# Designing an antibody Fv against an HMA domain-containing protein

Our target was an HMA domain-containing protein from Neisseriaceae, possibly a single domain of it.

Target sequence: MSQSKMTITGLSNKADADKVAENTASVVGVKFVNVNYEQGFAIITHGDDFDAEAFKAAVNNLGFTAA

The site spanned a helix carrying K14, A15 and D18, strand residues including F32 to N36, F41 and I43, and a loop bearing Y37, E38 and Q39.

Starting antibody: VH: QVQLQESGPGLVKPSETLSLTCSVSGASISDFLWIWIRQPAGKGLEWIGRFYVYGSAYYNPSLRSRVTMSVDTSKNQFSLKLTSVTAADTAVYYCARQAAYDDGSVSGYYWGQGTLVTVSS VL: DIQMTQSPATLSASVGDRVSITCRASQSVYSYLAWYQQKPGKAPKLLIYKASNLQSGVPSRFSGSGSGSEFTLTISSLQPDDFAIYYCQQDLRSPDTFGQGTKVEIK

Modelled complex:
């Protein structure tokens, strides 16, 4: 079990954070997603099969920017 | 089950620094968001700040110039410092844990018992 | 900052009464609202989270409703244990903010 940190810009409140967590929970390899809207990042707890590009795409499709 | 206990001096002189520690048992401090709140006698609740171990704290703009929050993961404790205190800073100070639920949502607080800090000459 | 305004400030009622407390936000908080009960000398206790979800261990006579900018806490049949001060809190956007409180007291 590993953790990755991903910068996410465009988050302004907890509703945005929850939207990200909700729409990324089913990405391959994801166990948990903790989103901090105040500082603009997510901490992703995941397995070795984590699909980081699918995670970024899911975030970008919501109108935020993942890096 | 998670338990929170505030500790620190009950009396602080004006212009000095108020320092409080919250001791956490039953959970790792890295697992949750942590909050400080205060309540002057017979008055409402004032949010001080939120801390996450993997980031920095977010402070209430009304207090930001005077407040620092920190963590000691080896002791499973987090702390509050408030500088240049006056009588207006006399209050019950609470530490709290952000409540989290099975669906990933995060809402509401579980509170410590509170500790009274009096600012007096 | 999002201001939270509660009404009434004080509510006098008898055991068995149905009582309601209103909380208004200065802008929409969607459903990001919690209710707390506080008794003298004690810390606030979480009753309702996310506007309408009853916290585990809280009696079913408590309920929350509303969304957006107007919310209600209802006690369907007031019990002696319910005389306390009640606070609403928005947790949509930092800083989290609280209503000024509603004291429920014996008539």
């Amino acid at each position: 079990m590993s953790q990755s940190k991903m910068t996410i810009t465009g988050l302004s409140n907890k509703a945005d954070a929850d939207k990200v967590a909700e729409n990324t929970a089913s990405v391959v390899g994801v166990k948990f997603v903790n989103v901090n809207y105040e500082q603009g990042f997510a901490i992703i707890t995941h397995g070795d099969d984590f699909d980081a590009e699918a995670f970024k795409a899911a975030v970008n499709n919501l109108g935020f920017t993942a890096a | 089950q998670v338990q929170l206990q505030e500790s620190g001096p009950g009396l602080v002189k004006p212009s000095e620094t108020l320092s409080l520690t919250c001791s956490v048992s039953g959970a790792s401090i890295s697992d949750f968001l942590w909050i400080w709140i205060r309540q002057p006698a017979g008055k409402g609740l004032e949010w001080i700040g939120r801390f996450y171990v993997y980031g920095s704290a977010y402070y209430n703009p009304s207090l930001r110039s005077r407040v620092t929050m920190s963590v000691d993961t080896s002791k499973n404790q987090f702390s509050l410092k408030l500088t240049s205190v006056t009588a207006a800073d006399t209050a019950v100070y609470y530490c709290a844990r952000q409540a989290a639920y099975d669906d990933g949502s995060v809402s509401g607080y579980y509170w410590g018992q509170g500790t009274l800090v009096t600012v007096s000459s | 900052d999002i201001q939270m305004t509660q009404s009434p400030a004080t509510l006098s009622a008898s055991v068995g009464d149905r009582v309601s407390i209103t909380c208004r936000a200065s802008q929409s908080v969607y459903s990001y609202l919690a209710w707390y009960q506080q008794k003298p000398g004690k810390a606030p206790k979480l009753l309702i989270y996310k506007a309408s979800n009853l916290q585990s261990g809280v009696p079913s006579r408590f309920s929350g409703s509303g969304s957006g900018s107007e919310f209600t806490l209802t006690i369907s049949s007031l019990q002696p244990d319910d005389f306390a001060i009640y606070y609403c809190q928005q947790d949509l956007r930092s800083p989290d903010t609280f209503g000024q409180g509603t004291k429920v007291e014996i008539k």

HC and LC mark the antibody's heavy- and light-chain residues, numbered sequentially along each chain; unprefixed residues are the target's. Initially, LC CDR1 faced the helix, HC CDR2 faced the sheet and loop, and LC CDR3 reached both helix and loop.

A script chose the substitutions, and each step was compared with the best design so far, the reference. All structures and binding changes came from computational modelling, and none was measured.

## Step 1

HC S56->T with LC Y32->F was predicted to weaken binding greatly. HC S56 had hydrogen-bonded to Q39, while LC Y32 had rested against K14, A15 and D18, hydrogen-bonding to D18. Phenylalanine lacks the hydroxyl for that bond, but the variant could not be placed reliably, and neither substitution was isolated.

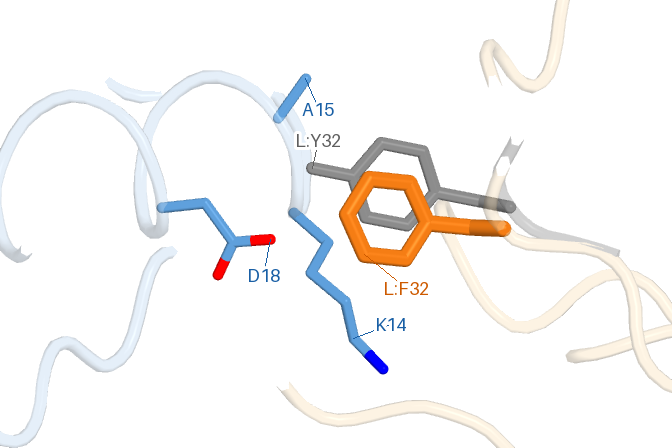
LC Y32->F overlaid on the earlier pose, with the old side chain gray, the new orange, and target K14, A15 and D18 blue. Each close-up shows one of several predicted models, with close polar atoms joined by dashes; the text goes by what most predictions agree on, which may be fewer bonds.

## Step 2

HC Y54->F was computed to be favorable and gave us a new reference. Without its hydroxyl, this CDR2 ring packed against Q3 instead of I43. Nearby, HC S56 traded its Q39 hydrogen bond for bonds to N34 and N36 and packing against F41, so the benefit may have come from the loop settling against the sheet.

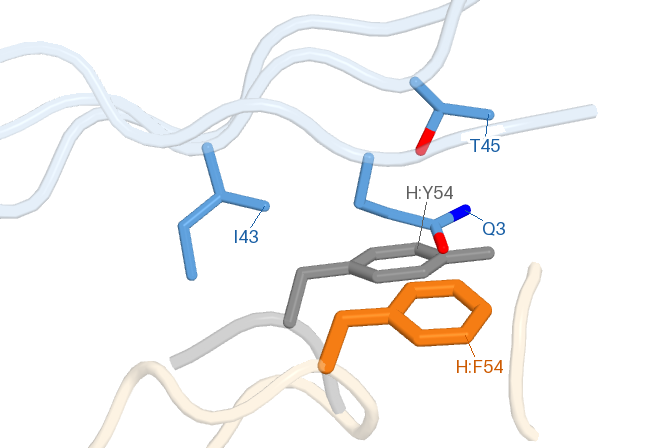
HC Y54->F with target Q3, I43 and T45.

## Step 3

Predicted affinity was lower with HC Y52->R and HC S56->G. The tyrosine had covered F32, N34 and I43, whereas arginine engaged only N34. Glycine gave up the serine's hydrogen bonds and only grazed N36 and F41. Thinner coverage of the sheet was a plausible cause.

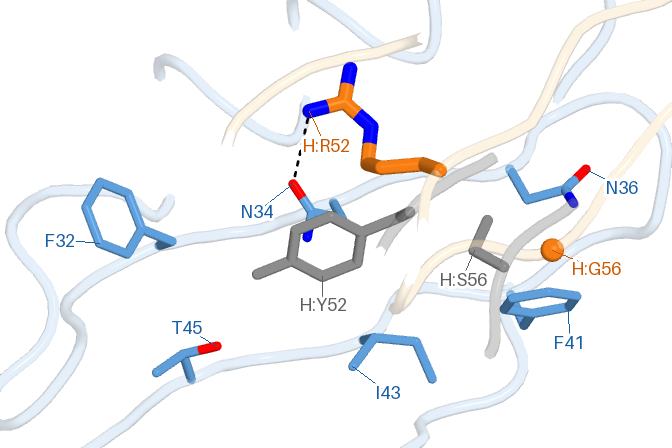
HC Y52->R and HC S56->G with target F32, N34, N36, F41 and I43.

## Step 4

Pairing HC Y58->K with HC S107->T was computed to be highly unfavorable. HC Y58 had packed against E38, while HC S107, in CDR3, had only brushed K14. Lysine might seem a natural partner for glutamate, but no dependable complex emerged to show such a pairing.

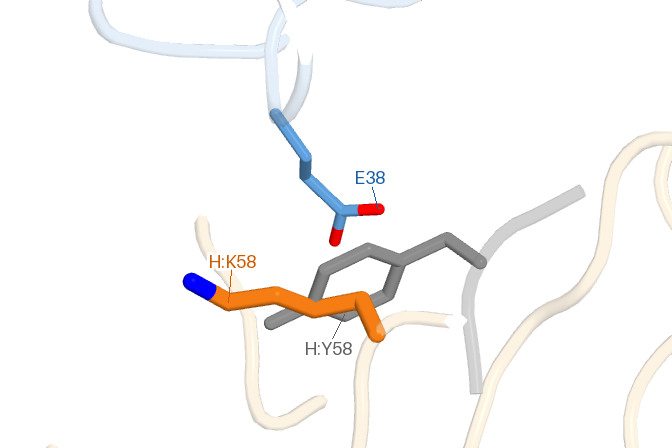
HC Y58->K with target E38.

## Step 5

With LC L92->S and LC S94->N, predicted affinity was far lower. In CDR3, LC L92 had packed against N13 and shared a backbone hydrogen bond with K14, and LC S94 had bonded to Y37 and E38. Both replacements can form hydrogen bonds, but the variant's position was too uncertain to assign any.

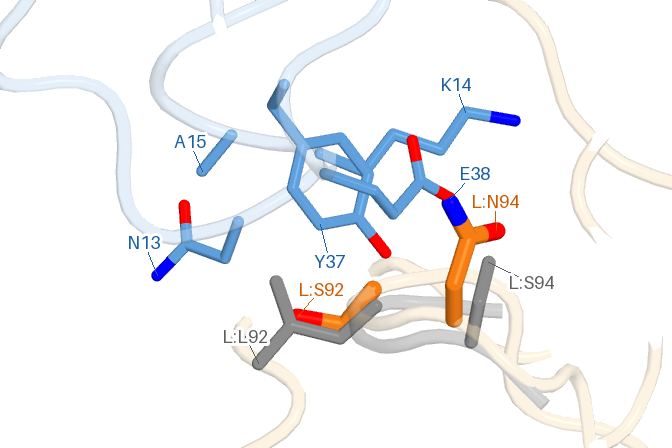
LC L92->S and LC S94->N overlaid near target N13, K14, A15, Y37 and E38.

## Step 6

HC D31->G and HC D103->L were together predicted to strengthen binding, and both were carried forward. HC position 31, in CDR1, had no steady contact either way. In CDR3, leucine packed against E22, which the aspartate had only skirted, perhaps relieving repulsion between acids. The pose also shifted: HC Y52 now hydrogen-bonded to N34, and the HC F54 backbone to K5. Neither substitution could take sole credit.

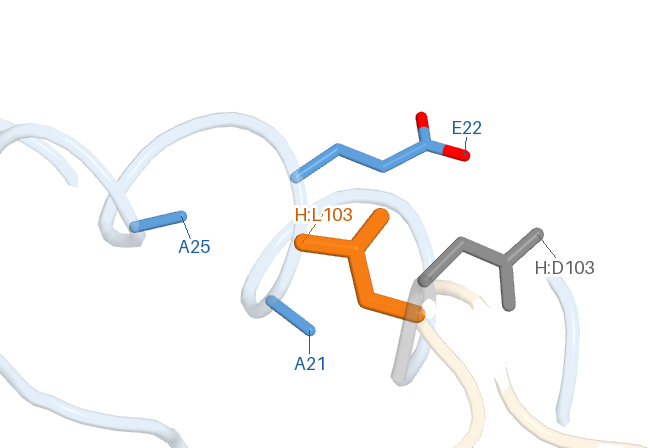
HC D103->L with target A21, E22 and A25.

## Step 7

HC Y101->I was computed to be strongly unfavorable. This CDR3 tyrosine had lain against F32 and V33, while isoleucine met D18 and A21 on the helix. The HC CDR2 bonds to N34 and K5 also disappeared. Helix packing apparently could not replace a hold on the strand.

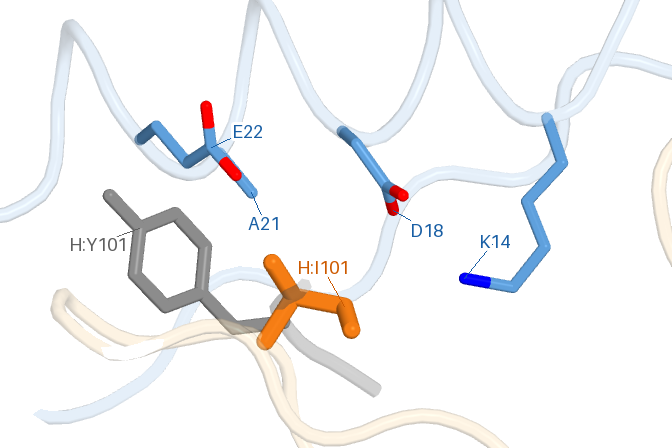
HC Y101->I with target K14, D18, A21 and E22.

## Step 8

Predicted affinity was much lower for HC R50->H with LC S94->I. Both original residues had held E38, the arginine through a salt bridge and the serine through a hydrogen bond. Histidine is shorter and mostly neutral, and isoleucine has no hydroxyl, which may explain why no convincing binding mode appeared.

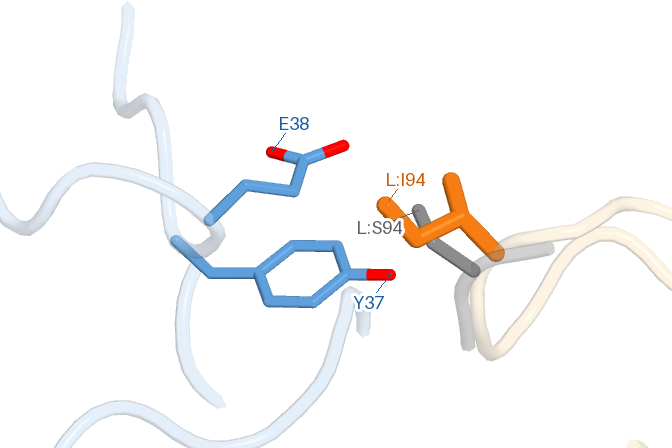
LC S94->I with target Y37 and E38.

## Step 9

HC Y101->N plus LC Y32->T was predicted to weaken binding sharply. The HC ring had covered F32 and V33, and the LC ring K14, A15 and D18. With both replaced and no trustworthy structure, we could not tell which loss mattered.

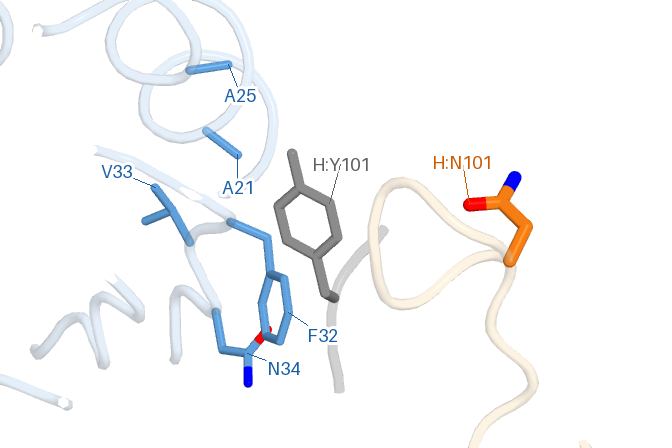
HC Y101->N overlaid near target A21, A25, F32, V33 and N34.

## Step 10

On its own, LC L92->N was computed to be very unfavorable. Asparagine kept the N13 packing and the backbone bond with K14, but replaced packing against A15 with a hydrogen bond to its backbone. A polar group must shed water to enter an interface, and the new bond probably did not repay that cost and the lost packing.

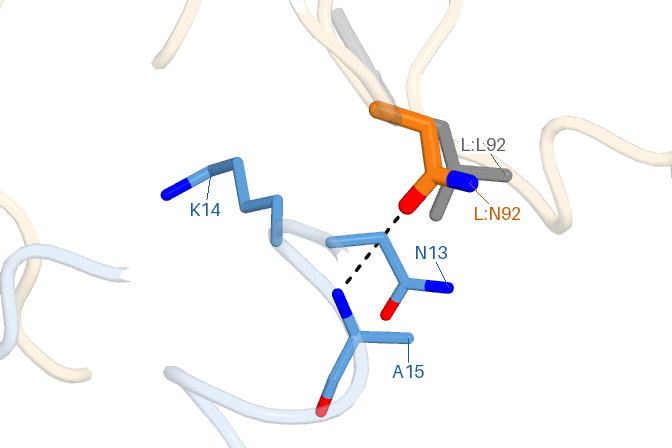
LC L92->N with target N13, K14 and A15.

## Step 11

HC R50->Y left predicted affinity far lower. Tyrosine packed against E38 and hydrogen-bonded to it, but the salt bridge was gone. The pose shifted, and another salt bridge, from LC K50 to D18, was lost too. This suggested that E38 was better served by a positive partner.

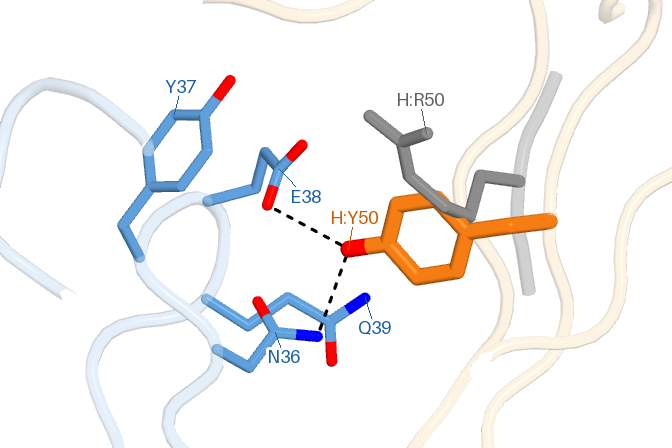
HC R50->Y with target N36, Y37, E38 and Q39.

## Step 12

The combination of HC S56->E and LC R93->N was predicted to weaken binding. In this reference the serine hydrogen-bonded to Q39, which glutamate scarcely reached, and the HC F54 bond to K5 also went. LC position 93 stayed at the fringe of S12, N13 and Y37, so the visible losses lay in HC CDR2.

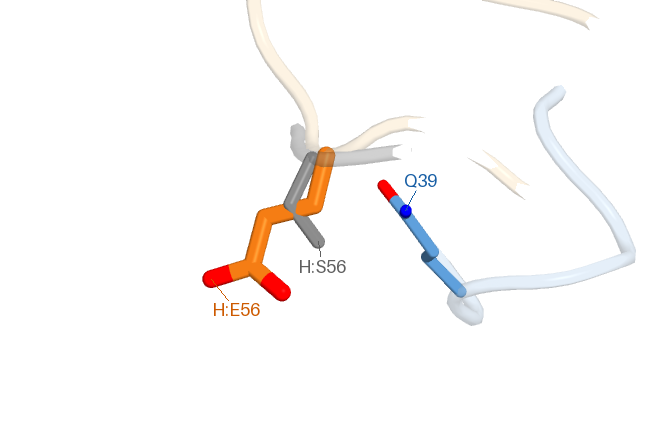
HC S56->E with target Q39.

## Step 13

HC F54->L with LC Y32->P was computed to be severely unfavorable. The phenylalanine had packed against F41 and I43, and the tyrosine against the helix. Both rings were removed, and proline may also have distorted LC CDR1, although the model offered no reliable arrangement to inspect.

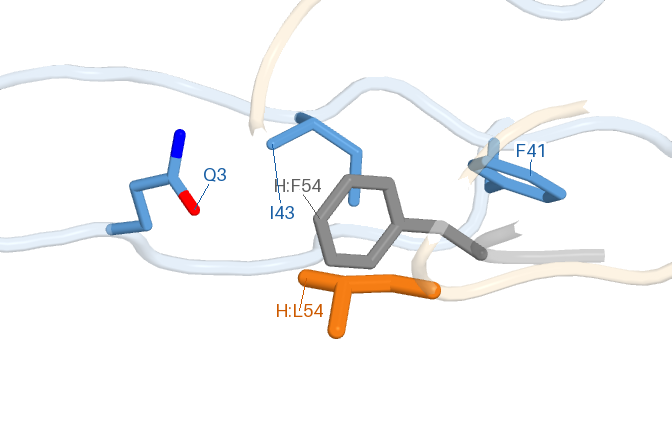
HC F54->L with target Q3, F41 and I43.

## Step 14

Much lower predicted affinity followed HC L103->F and LC Y30->H. Leucine's packing against E22 gave way to a glancing contact with A25, and histidine only skimmed A15, where tyrosine had packed. HC Y52 also lost its bond to N34. Both replacements seemed to fit more loosely.

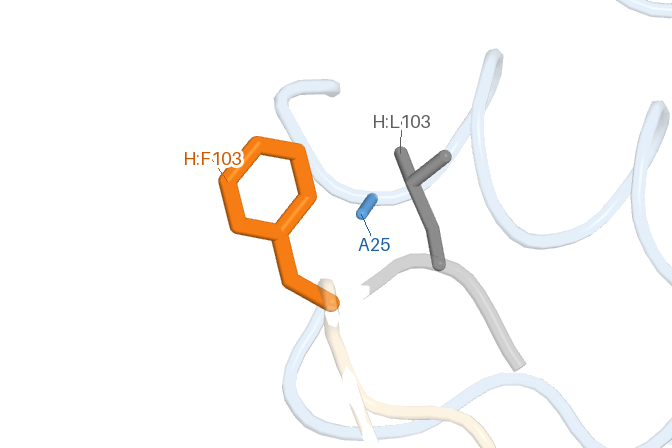
HC L103->F with target A25.

## Step 15

LC Y32->A alone was predicted to weaken binding drastically, and the antibody could no longer be positioned with confidence. A methyl group could hardly replace a ring spanning K14, A15 and D18, or its hydrogen bond to D18. Here the tyrosine's importance was isolated, though ring and hydroxyl were lost together.

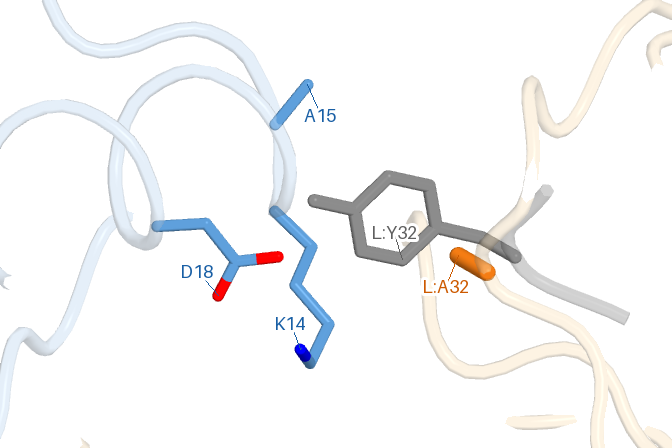
LC Y32->A with target K14, A15 and D18.

## Step 16

Together, HC Y101->H and LC L92->F were computed to be highly unfavorable. Histidine released F32 and V33 without finding a steady partner. Phenylalanine kept the N13 and K14 contacts, but neither it nor LC Y30 packed against A15, and the LC K50 bridge to D18 broke. Greater bulk apparently did not reproduce leucine's fit.

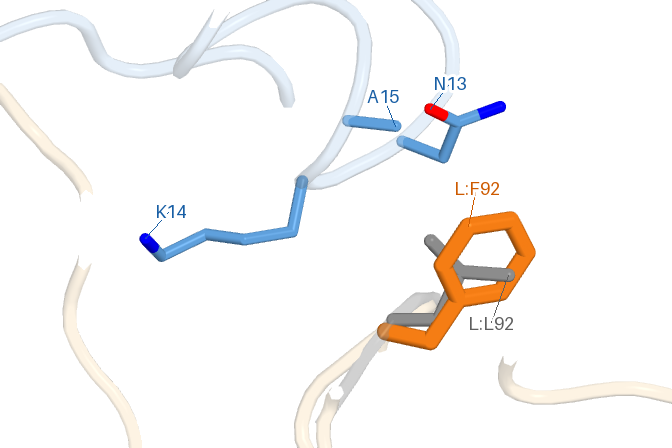
LC L92->F with target N13, K14 and A15.

## Step 17

Predicted affinity was higher with HC Y52->P and HC Y101->N, and this became the reference. Asparagine exchanged packing against F32 and V33 for a hydrogen bond to the V35 backbone. Proline gave up the tyrosine's contacts with N34, F41 and I43, but HC F54 gained N34 packing and a backbone bond to N36.

These new holds on the strand may have outweighed lost bonds to K5, Q39 and D18. The same asparagine had fared badly alongside LC Y32->T, so a pair's outcome need not describe each member.

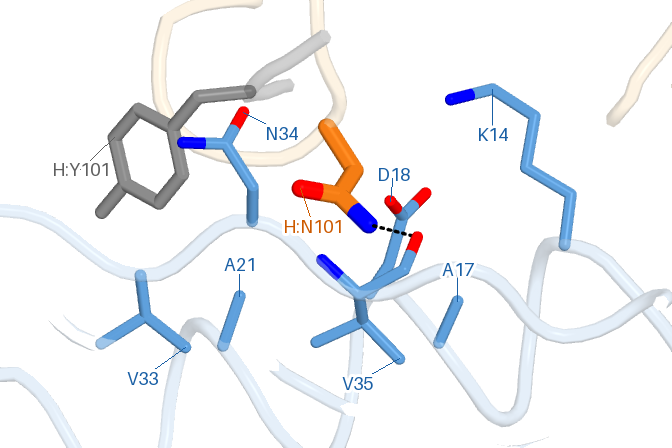
HC Y101->N with target K14, A17, D18, A21, V33, N34 and V35.

## Step 18

HC F54->D with HC N101->I was predicted to weaken binding greatly. Aspartate kept I43 contact and made a backbone bond to K5, but let go of N34, N36 and F41 as the pose shifted. Isoleucine, whose side chain cannot hydrogen-bond, lost V35. Releasing that strand probably accounted for the decline.

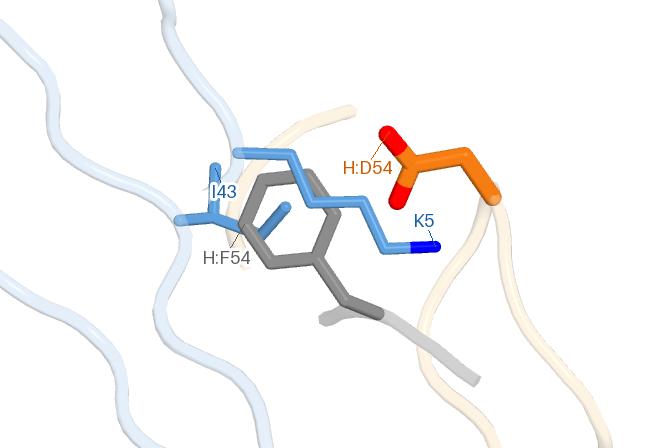
HC F54->D with target K5 and I43.

## What this target wants from a binder

The best design came from step 17, with predicted affinity far higher than at the start and a confidently modelled interface. It carried HC D31->G, HC Y52->P, HC Y54->F, HC Y101->N and HC D103->L, with the LC unchanged.

Final antibody: VH: QVQLQESGPGLVKPSETLSLTCSVSGASISGFLWIWIRQPAGKGLEWIGRFPVFGSAYYNPSLRSRVTMSVDTSKNQFSLKLTSVTAADTAVYYCARQAANDLGSVSGYYWGQGTLVTVSS VL: DIQMTQSPATLSASVGDRVSITCRASQSVYSYLAWYQQKPGKAPKLLIYKASNLQSGVPSRFSGSGSGSEFTLTISSLQPDDFAIYYCQQDLRSPDTFGQGTKVEIK

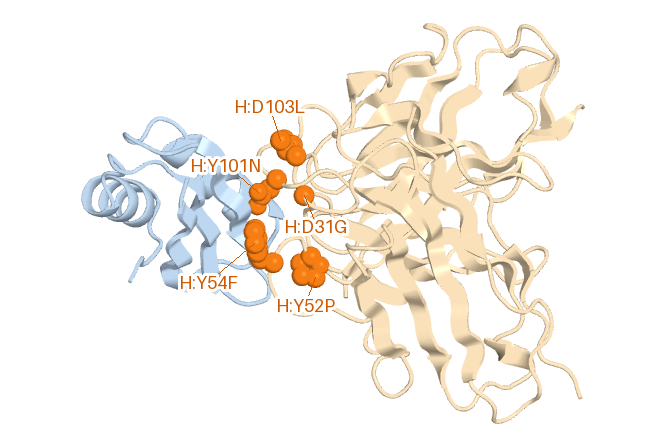
The final complex, with the target pale blue, the binder pale orange and the changed side chains as orange spheres.

At the helix, the predictions favored LC Y32 for packing and a hydrogen bond to D18, with LC L92 and LC Y30 covering A15. Around E38, they favored the positive charge of HC R50. The ring of HC Y58 and the small hydroxyl side chain of LC S94 supported it, though these, like LC Y30, were changed only in pairs.

Along the sheet, they favored phenylalanine at HC 54 over F41 and I43, and a residue at HC 101 that held the strand: tyrosine by packing or, alongside HC P52, asparagine by hydrogen bonding. Near E22, they favored leucine over aspartate at HC 103, tested together with HC G31.

The changes to avoid, by these predictions, were shrinking LC Y32, making LC L92 polar, neutralizing HC R50 and placing isoleucine at HC 101. Every pair that replaced HC S56 was also computed to be unfavorable.